The target is a reverse transcriptase from Bacteroidales, of which the sequence shown may be only one domain.

Target sequence: MVNGVDFIPERDMELYEAYRRALKMREVKSHREAVMRAISSHASRFWISTLQAYRGILLIRKGKTKEKGRSIRNKMIDDIYGIYKELEKKREFKGSSVYFITSFAVYQTAPCFYISYSRALAIIQRINRERKNGR

Starting binder, a minibinder of 88 residues: MSSRKELKAKIKKLIRKLIKDDPGEVEEEFLEALYEFYKRGLPASIIDVAEEAMEDFIPDEDIEKILKIWRIIKKIVKKFMKEVKEEE

In silico complex, binder last:
Amino acid sequence: MVNGVDFIPERDMELYEAYRRALKMREVKSHREAVMRAISSHASRFWISTLQAYRGILLIRKGKTKEKGRSIRNKMIDDIYGIYKELEKKREFKGSSVYFITSFAVYQTAPCFYISYSRALAIIQRINRERKNGR
Amino acid sequence: MSSRKELKAKIKKLIRKLIKDDPGEVEEEFLEALYEFYKRGLPASIIDVAEEAMEDFIPDEDIEKILKIWRIIKKIVKKFMKEVKEEE
Repeated sequence: MVNGVDFIPERDMELYEAYRRALKMREVKSHREAVMRAISSHASRFWISTLQAYRGILLIRKGKTKEKGRSIRNKMIDDIYGIYKELEKKREFKGSSVYFITSFAVYQTAPCFYISYSRALAIIQRINRERKNGR
Repeated sequence: MSSRKELKAKIKKLIRKLIKDDPGEVEEEFLEALYEFYKRGLPASIIDVAEEAMEDFIPDEDIEKILKIWRIIKKIVKKFMKEVKEEE
């Protein structure tokens, strides 16, 4: 594991814990449904670096079109930009840099994990294997 | 060593006091620090230094708490800038 992926372990564990909570729900009848509910649950923050969010926000502010084939990432950046715009209006952010305001936006509670089913399943299966092996 | 690094370090110390809910003399300490650096030629932008200091804490603390702390810091900086302008 490379140090440059520090948020990924924290996100992965949050997602896994959301999956475990979903399995305990009486209305959840399948493993697949538990994974889908985990992805859709609130995350403690937006799991993207401030730098990547900042770059995305700059592109939106310049009127650049979104990349094709990146709908999940584009949606996440749009949602972060919505929060950015609300923060930008506040007196305490008057004159603040775009990067600084973006930092606050990224650390807000996120409405979901912004991750595909297949990637979420891979993460959950990996963590299950690690726990079974005592890791 | 530099005035910028020294001011940033002092602001971070005050942020830590606010995080621990020890607000006692934070405003007075901050204003004193700003006046000390004013006499020595302040860094180009106090706000930039304060933002840099805050960035180290945003990942580690509750975001609503850090937002409240930023409001306090911003108010103190504005108070200082007003006072310095009046002396000119």

All structures here are computed models, and every change in binding is a computational model's score of a predicted interface, not a measurement.

The first candidate is built on the starting design, which serves as the reference until a candidate is predicted to improve on it. It carries two mutations in binder helix 4, Ile63Tyr and Trp70His. In the reference, Ile63 lies against target Phe104 and Tyr107, while Trp70 contacts Glu92, Phe93 and Phe100 and hydrogen-bonds to the backbone of Glu92. Ile63Tyr with Trp70His in the binder: likely a poorer binder than the reference, which stays unchanged. The model gives neither new side chain a dependable position. Histidine offers less aromatic surface than tryptophan, which may contribute, but the pair does not show which mutation matters more.

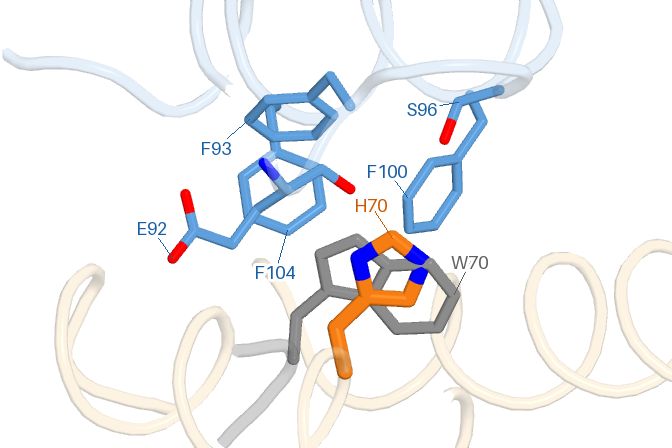
Close-up of Trp70His, with the old side chain in gray, the new one in orange and target residues Glu92, Phe93, Ser96, Phe100 and Phe104 in blue. Here and below, any dashes link polar atoms that lie close in one sampled model; the text follows the consensus of the predictions, so the two can differ.

The second candidate changes binder helix 3 with Glu55Asp and Pro59Tyr. Glu55 rests against target Phe100, and Pro59 against target Tyr107. Here is the call for Glu55Asp plus Pro59Tyr: predicted binding is sharply down, and the reference is kept. Neither replacement is placed reliably, so the contacts do not explain the drop. Tyrosine is much bulkier than proline and may not fit beside Tyr107, though the shorter Asp55 could equally be involved.

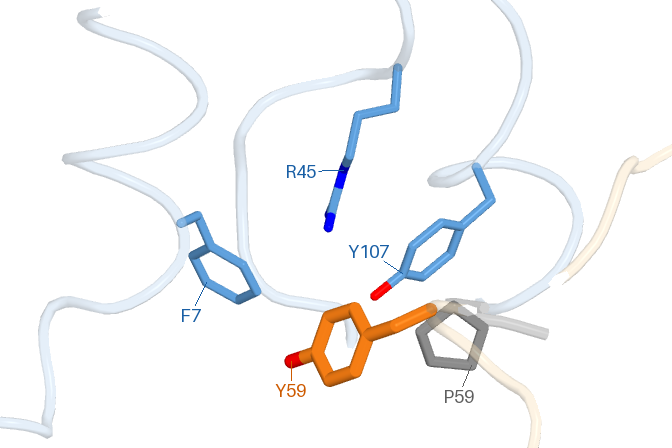
Close-up of Pro59Tyr, laid onto the earlier design's pose, with target residues Phe7, Arg45 and Tyr107.

The third candidate combines Met54Ile in helix 3 with Leu67Tyr in helix 4. Met54 touches target Phe100; Leu67 touches target Phe93 and Phe104. If the binder is edited by Met54Ile and Leu67Tyr, it is predicted to bind the target more strongly, so both mutations enter the reference. Ile54 now reaches Phe104 as well as Phe100. Tyr67 contacts Lys90, Glu92 and Phe93 and hydrogen-bonds to Glu92, and binder Arg71 no longer sits close to the like-charged Lys90. A plausible reason is that tyrosine pairs an aromatic ring with a polar hydroxyl, suiting a site where Phe93 adjoins charged residues, but the two mutations are not separated here.

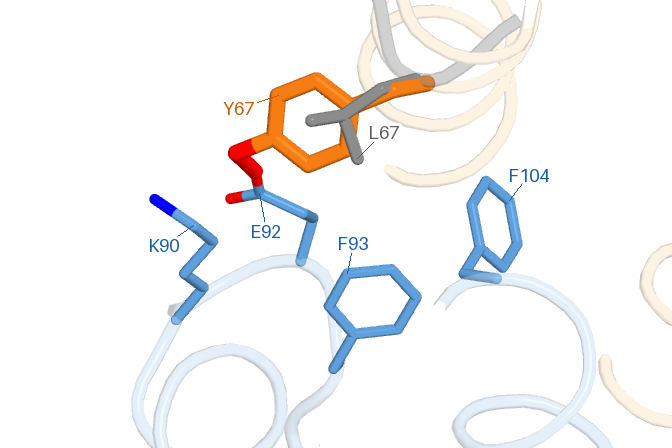
Close-up of Leu67Tyr, with target residues Lys90, Glu92, Phe93 and Phe104.

The fourth candidate carries Glu51Val and Glu55Asp, both in helix 3. Glu51 hydrogen-bonds to target Ser96 and also contacts Phe100, the residue that Glu55 lies against. In the Glu51Val and Glu55Asp variant, the interaction with the target is predicted to be greatly weakened, and the reference stands. Neither new side chain has a trustworthy placement. Valine cannot make a side-chain hydrogen bond to Ser96, which probably costs something, although Asp55 may share the blame.

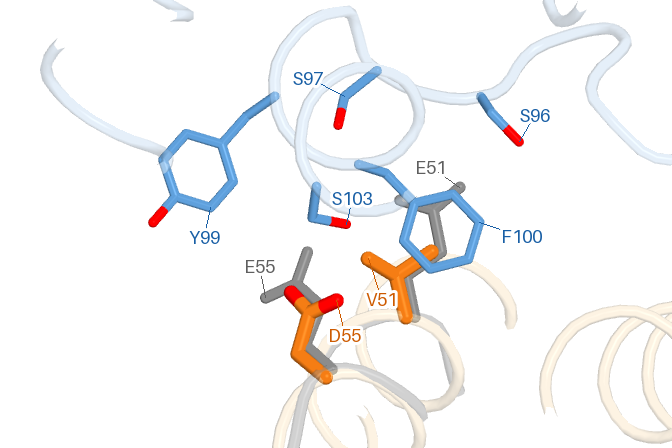
Close-up of Glu51Val and Glu55Asp, laid onto the earlier design's pose, with target residues Ser96, Ser97, Tyr99, Phe100 and Ser103.

The fifth candidate pairs Ile58Asp in helix 3 with Ile63Phe in helix 4. Both isoleucines contact target Phe104 and Tyr107. Annotation for the binder: Ile58Asp with Ile63Phe is predicted to make it bind the target much worse, and neither mutation is kept. The model is unsure where either side chain goes. A negative charge facing two aromatic residues is a likely problem, but the effect of Phe63 cannot be told apart from it.

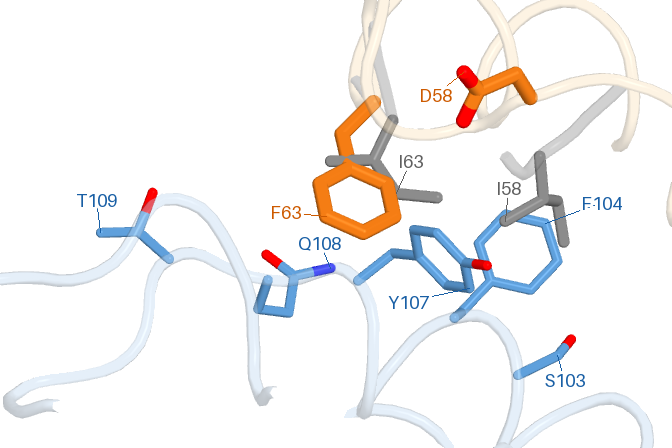
Close-up of Ile63Phe and Ile58Asp, laid onto the earlier design's pose, with target residues Ser103, Phe104, Tyr107, Gln108 and Thr109.

The sixth candidate has a single mutation, Arg71Lys in helix 4. Arg71 contacts target Glu92. Arg71Lys in the binder: likely a better binder than the reference, and Lys71 is carried forward. Lys71 keeps the contact with Glu92, and the positive charge that suits this acidic residue is retained. Since the listed contacts are the same before and after, they do not explain the gain.

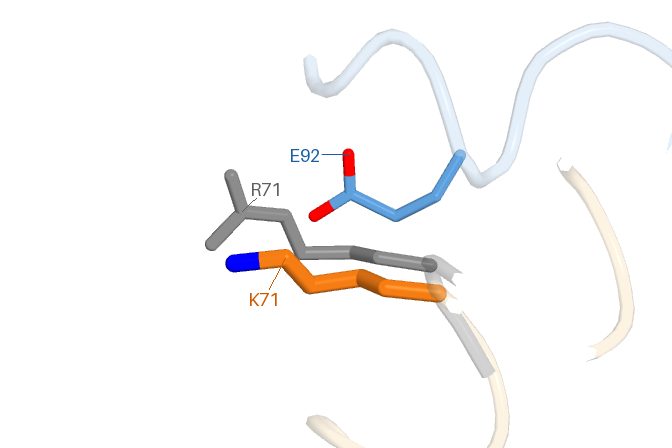
Close-up of Arg71Lys, with target residue Glu92.

The seventh candidate tests Lys74Ser, one turn further along helix 4. Lys74 hydrogen-bonds to the target backbone at Glu92 and Lys94. Here is the call for Lys74Ser: predicted binding is far down, and Lys74 remains. Ser74 has no well-defined position in the model. Serine is much shorter than lysine and uncharged, so it probably cannot replace the long, positively charged side chain beside Glu92.

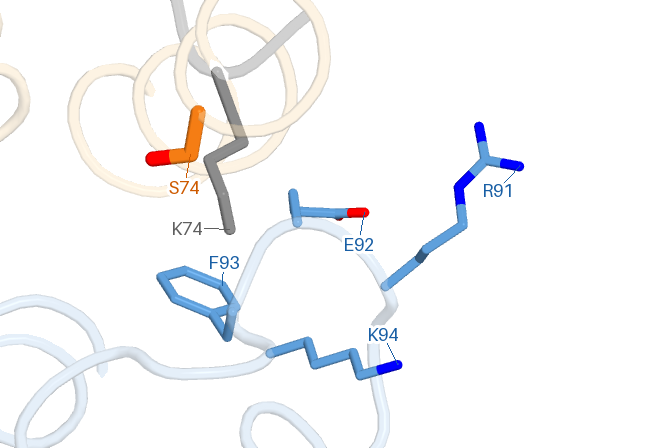
Close-up of Lys74Ser, laid onto the earlier design's pose, with target residues Arg91, Glu92, Phe93 and Lys94.

The eighth candidate returns to position 63 with Ile63Trp alone. Ile63 lies against target Phe104 and Tyr107. If the binder is edited by Ile63Trp, it is predicted to bind the target much less strongly, and the reference keeps Ile63. Trp63 contacts Tyr107 and Gln108 but loses Phe104. The larger ring system is probably too big to occupy the space that isoleucine fills.

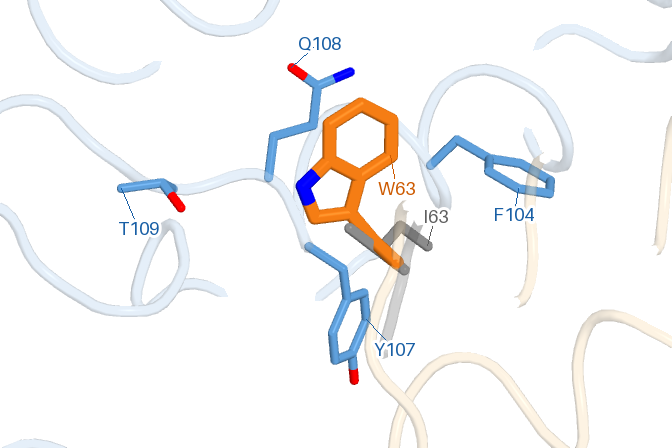
Close-up of Ile63Trp, with target residues Phe104, Tyr107, Gln108 and Thr109.

The ninth candidate introduces two phenylalanines, Glu51Phe in helix 3 and Glu64Phe in helix 4. Glu51 hydrogen-bonds to target Ser96 and contacts Phe100, whereas Glu64 makes only marginal contact with target Gln108. In the Glu51Phe and Glu64Phe variant, the interaction with the target is predicted to be severely weakened, and the reference is unchanged. Neither phenylalanine is confidently placed. Phenylalanine's side chain cannot hydrogen-bond to Ser96, a likely cost at position 51, but the share due to Phe64 is unknown.

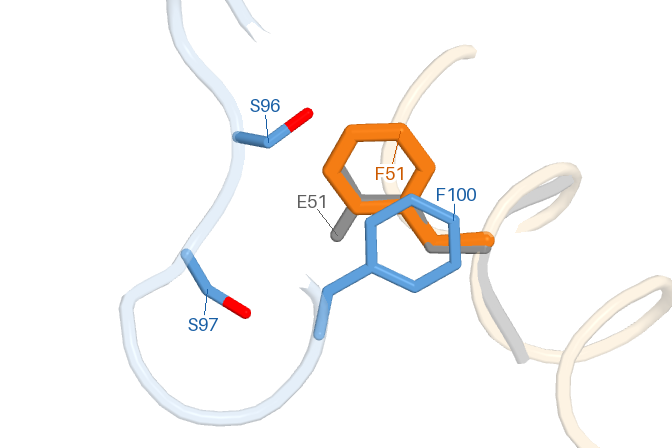
Close-up of Glu51Phe, laid onto the earlier design's pose, with target residues Ser96, Ser97 and Phe100.

The tenth candidate carries Ile58Arg and Ile63Leu. Ile58 contacts target Ser103, Phe104 and Tyr107, and Ile63 contacts the latter two. Annotation for the binder: Ile58Arg with Ile63Leu is predicted to make it bind the target far worse, so both isoleucines stay. No reliable contacts can be assigned to either replacement. Arginine brings a charge and extra length to a largely aromatic surface, which is the more obvious liability, though Leu63 is not tested separately.

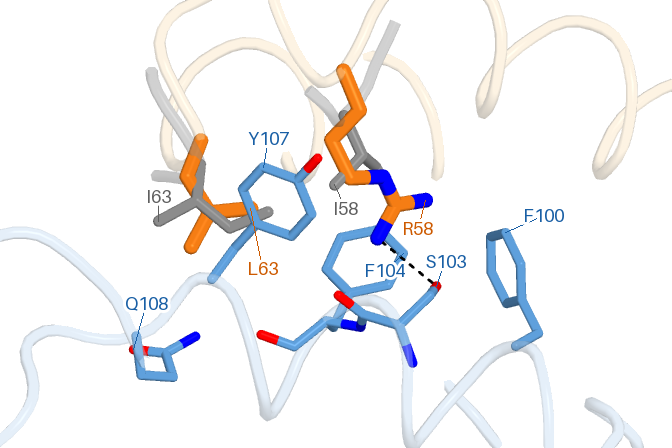
Close-up of Ile58Arg and Ile63Leu, with target residues Phe100, Ser103, Phe104, Tyr107 and Gln108.

The eleventh candidate makes two smaller changes in helix 3, Glu55Asp and Ile58Val. Glu55 touches target Tyr99 and Phe100, and Ile58 touches Ser103, Phe104 and Tyr107. Glu55Asp with Ile58Val in the binder: likely a much poorer binder than the reference, which is retained. The model finds no secure position for either side chain. Both new residues are shorter than the old ones, so lost reach is a possible cause, with no way to divide it between them.

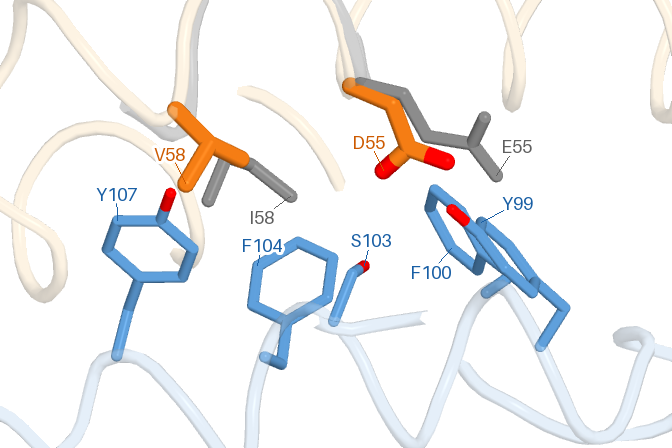
Close-up of Ile58Val and Glu55Asp, laid onto the earlier design's pose, with target residues Tyr99, Phe100, Ser103, Phe104 and Tyr107.

The twelfth candidate changes two positions with no steady target contact, Ala33Val in helix 2 and Ala50Leu in helix 3. Here is the call for Ala33Val plus Ala50Leu: predicted binding is up, and both mutations join the reference. Val33 and Leu50 still make no steady contact with the target, while binder Lys74 gains a contact with Glu92. The larger nonpolar side chains may help the binder's own packing, but the contacts do not establish this.

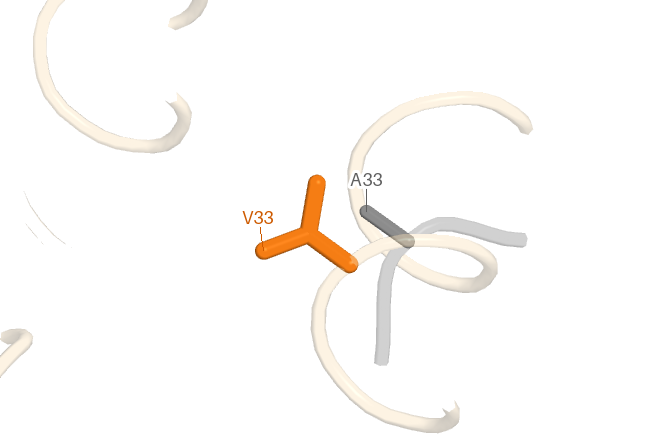
Close-up of Ala33Val, with no target residue near enough to be drawn.

The thirteenth candidate is Tyr67Ile, a single mutation in helix 4. Tyr67 contacts target Lys90, Glu92, Phe93 and Phe104 and hydrogen-bonds to Glu92. If the binder is edited by Tyr67Ile, it is predicted to bind the target less strongly, and Tyr67 is kept. Ile67 still meets Phe93 and Phe104 but loses Lys90 and Glu92. Contacts from Glu51 to Ser96, Ile54 to Phe104 and Glu55 to Tyr99 also disappear. Isoleucine has no polar group with which to replace the hydrogen bond, a likely part of the loss.

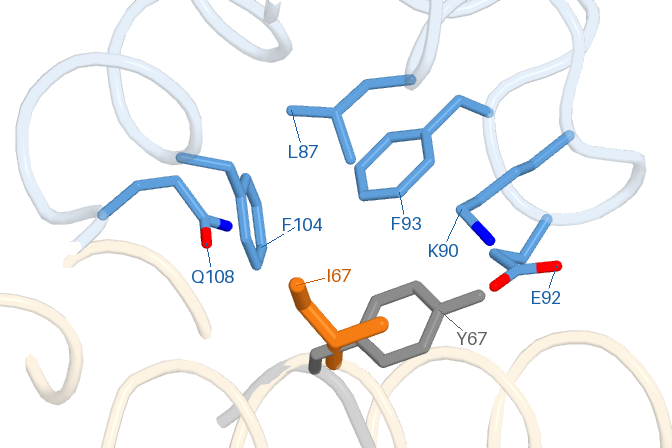
Close-up of Tyr67Ile, with target residues Leu87, Lys90, Glu92, Phe93, Phe104 and Gln108.

The fourteenth candidate is Lys74Gln. Lys74 contacts target Glu92 and hydrogen-bonds to its backbone. In the Lys74Gln variant, the interaction with the target is predicted to be heavily weakened, and the reference retains Lys74. Gln74 is not placed with confidence. Glutamine is polar but neutral, so the missing positive charge beside Glu92 is a reasonable explanation, consistent with the result for Lys74Ser.

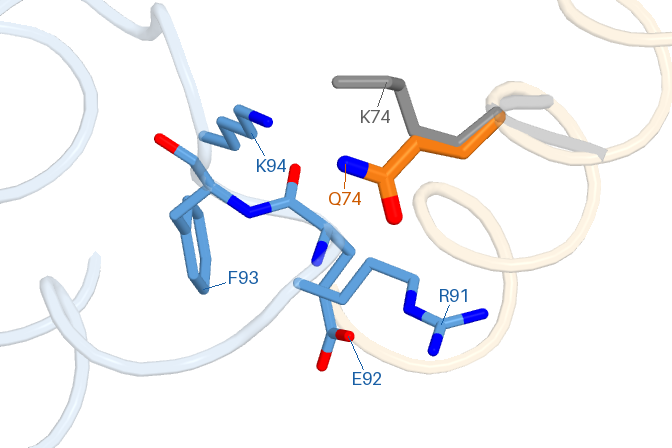
Close-up of Lys74Gln, laid onto the earlier design's pose, with target residues Arg91, Glu92, Phe93 and Lys94.

The fifteenth candidate is Ile58Ala, which isolates position 58. Ile58 contacts target Ser103, Phe104 and Tyr107. Annotation for the binder: Ile58Ala is predicted to make it bind the target much worse, and Ile58 remains. The model offers no firm contacts for Ala58. Alanine is nonpolar but small, so it probably leaves much of the surface of Phe104 and Tyr107 uncovered.

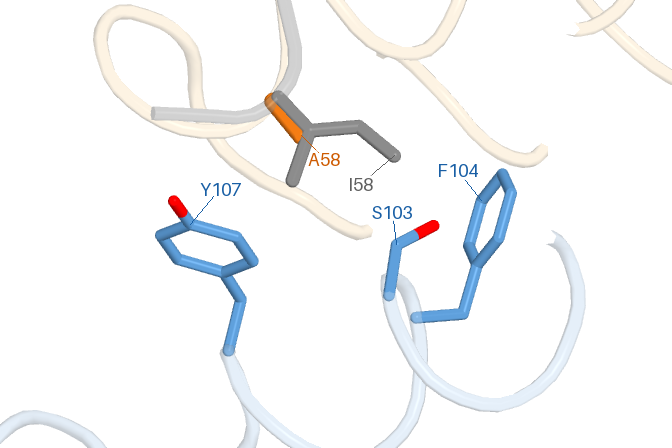
Close-up of Ile58Ala, with target residues Ser103, Phe104 and Tyr107.

The sixteenth candidate joins Glu51Asp in helix 3 to Ile66Lys in helix 4. Glu51 hydrogen-bonds to target Ser96 and contacts Phe100; Ile66 lies against Phe104. Glu51Asp with Ile66Lys in the binder: likely a far poorer binder than the reference, which does not change. Neither side chain settles into a clear position. Placing a charged lysine against Phe104 is probably unfavorable, but the shorter Asp51 may also contribute.

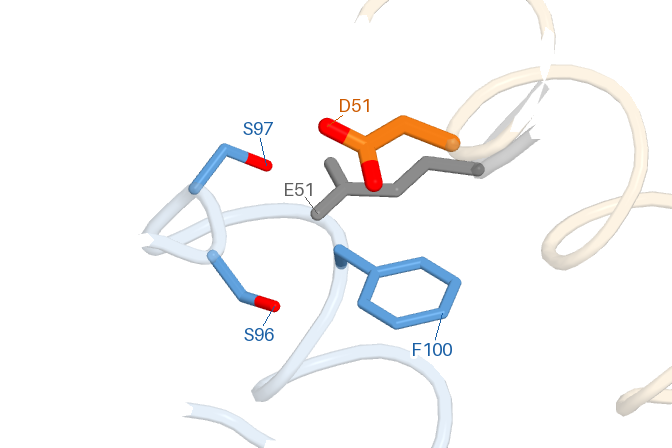
Close-up of Glu51Asp, laid onto the earlier design's pose, with target residues Ser96, Ser97 and Phe100.

The seventeenth candidate combines Glu55Leu in helix 3 with Glu61Asn in the loop that follows. Glu55 touches target Tyr99 and Phe100, while Glu61 has no steady target contact. Here is the call for Glu55Leu plus Glu61Asn: predicted binding is up, and both mutations are adopted. Leu55 meets the same two aromatic residues, Asn61 still touches nothing steadily, and Ile58 loses its contact with Ser103. A nonpolar side chain suits Tyr99 and Phe100 better than a charged one, a likely reason for the gain, though Asn61 cannot be excluded.

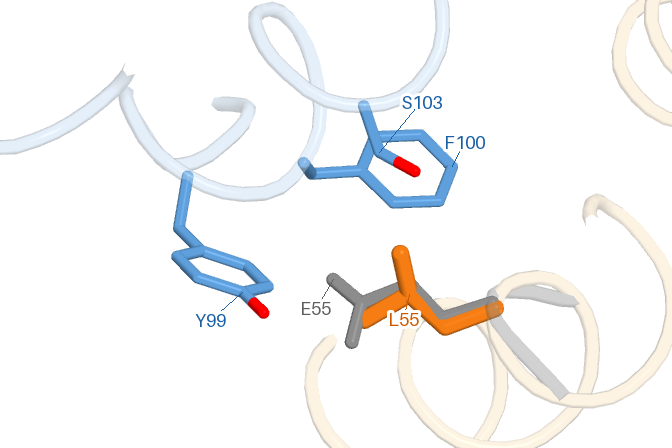
Close-up of Glu55Leu, with target residues Tyr99, Phe100 and Ser103.

This last candidate is the best design overall, predicted to bind far better than the starting design. It carries Ala33Val, Ala50Leu, Met54Ile, Glu55Leu, Glu61Asn, Leu67Tyr and Arg71Lys.

Final binder: MSSRKELKAKIKKLIRKLIKDDPGEVEEEFLEVLYEFYKRGLPASIIDVLEEAILDFIPDNDIEKIYKIWKIIKKIVKKFMKEVKEEE

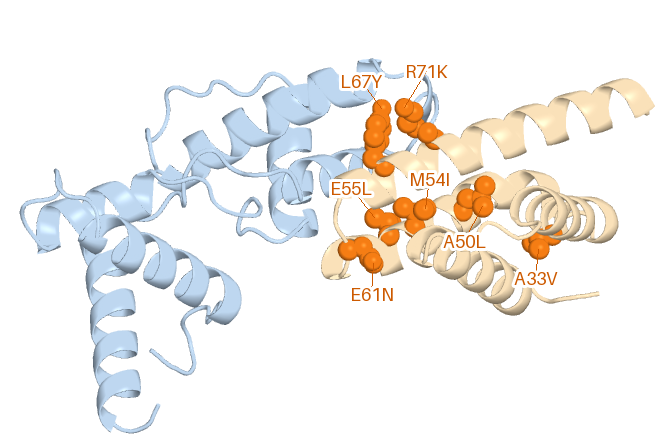
The whole final complex, with the target in pale blue, the binder in pale orange and the side chains that differ from the start as orange spheres.

Taken together, the predictions favor a binder that covers the target's aromatic patch, Phe93, Tyr99, Phe100, Phe104 and Tyr107, with closely fitting nonpolar side chains, and that meets its polar edge with a few well-placed polar ones. Isoleucine is favored at position 58, where alanine alone is costly and aspartate, arginine and valine all fail in pairs. It is also favored at 63, where tryptophan alone is costly and tyrosine, phenylalanine and leucine fail alongside other mutations. Ile54, Leu55 and Ile66 extend this nonpolar surface, although the evidence at each comes only from paired mutations. The same caution applies to keeping Pro59 and Trp70.

Around Glu92, the predictions favor lysine at 74, since serine and glutamine each fail alone, and lysine over arginine at 71. Tyrosine is favored at 67, where it outperforms isoleucine in a direct comparison. Glu51, which hydrogen-bonds to Ser96 and in the final model also to Ser97, is best left alone: valine, phenylalanine and aspartate all accompany large predicted losses, though never as single mutations. What to avoid is charge facing Phe104 and Tyr107, oversized rings at 63, a trimmed side chain at 58, and loss of the positive charge at 74.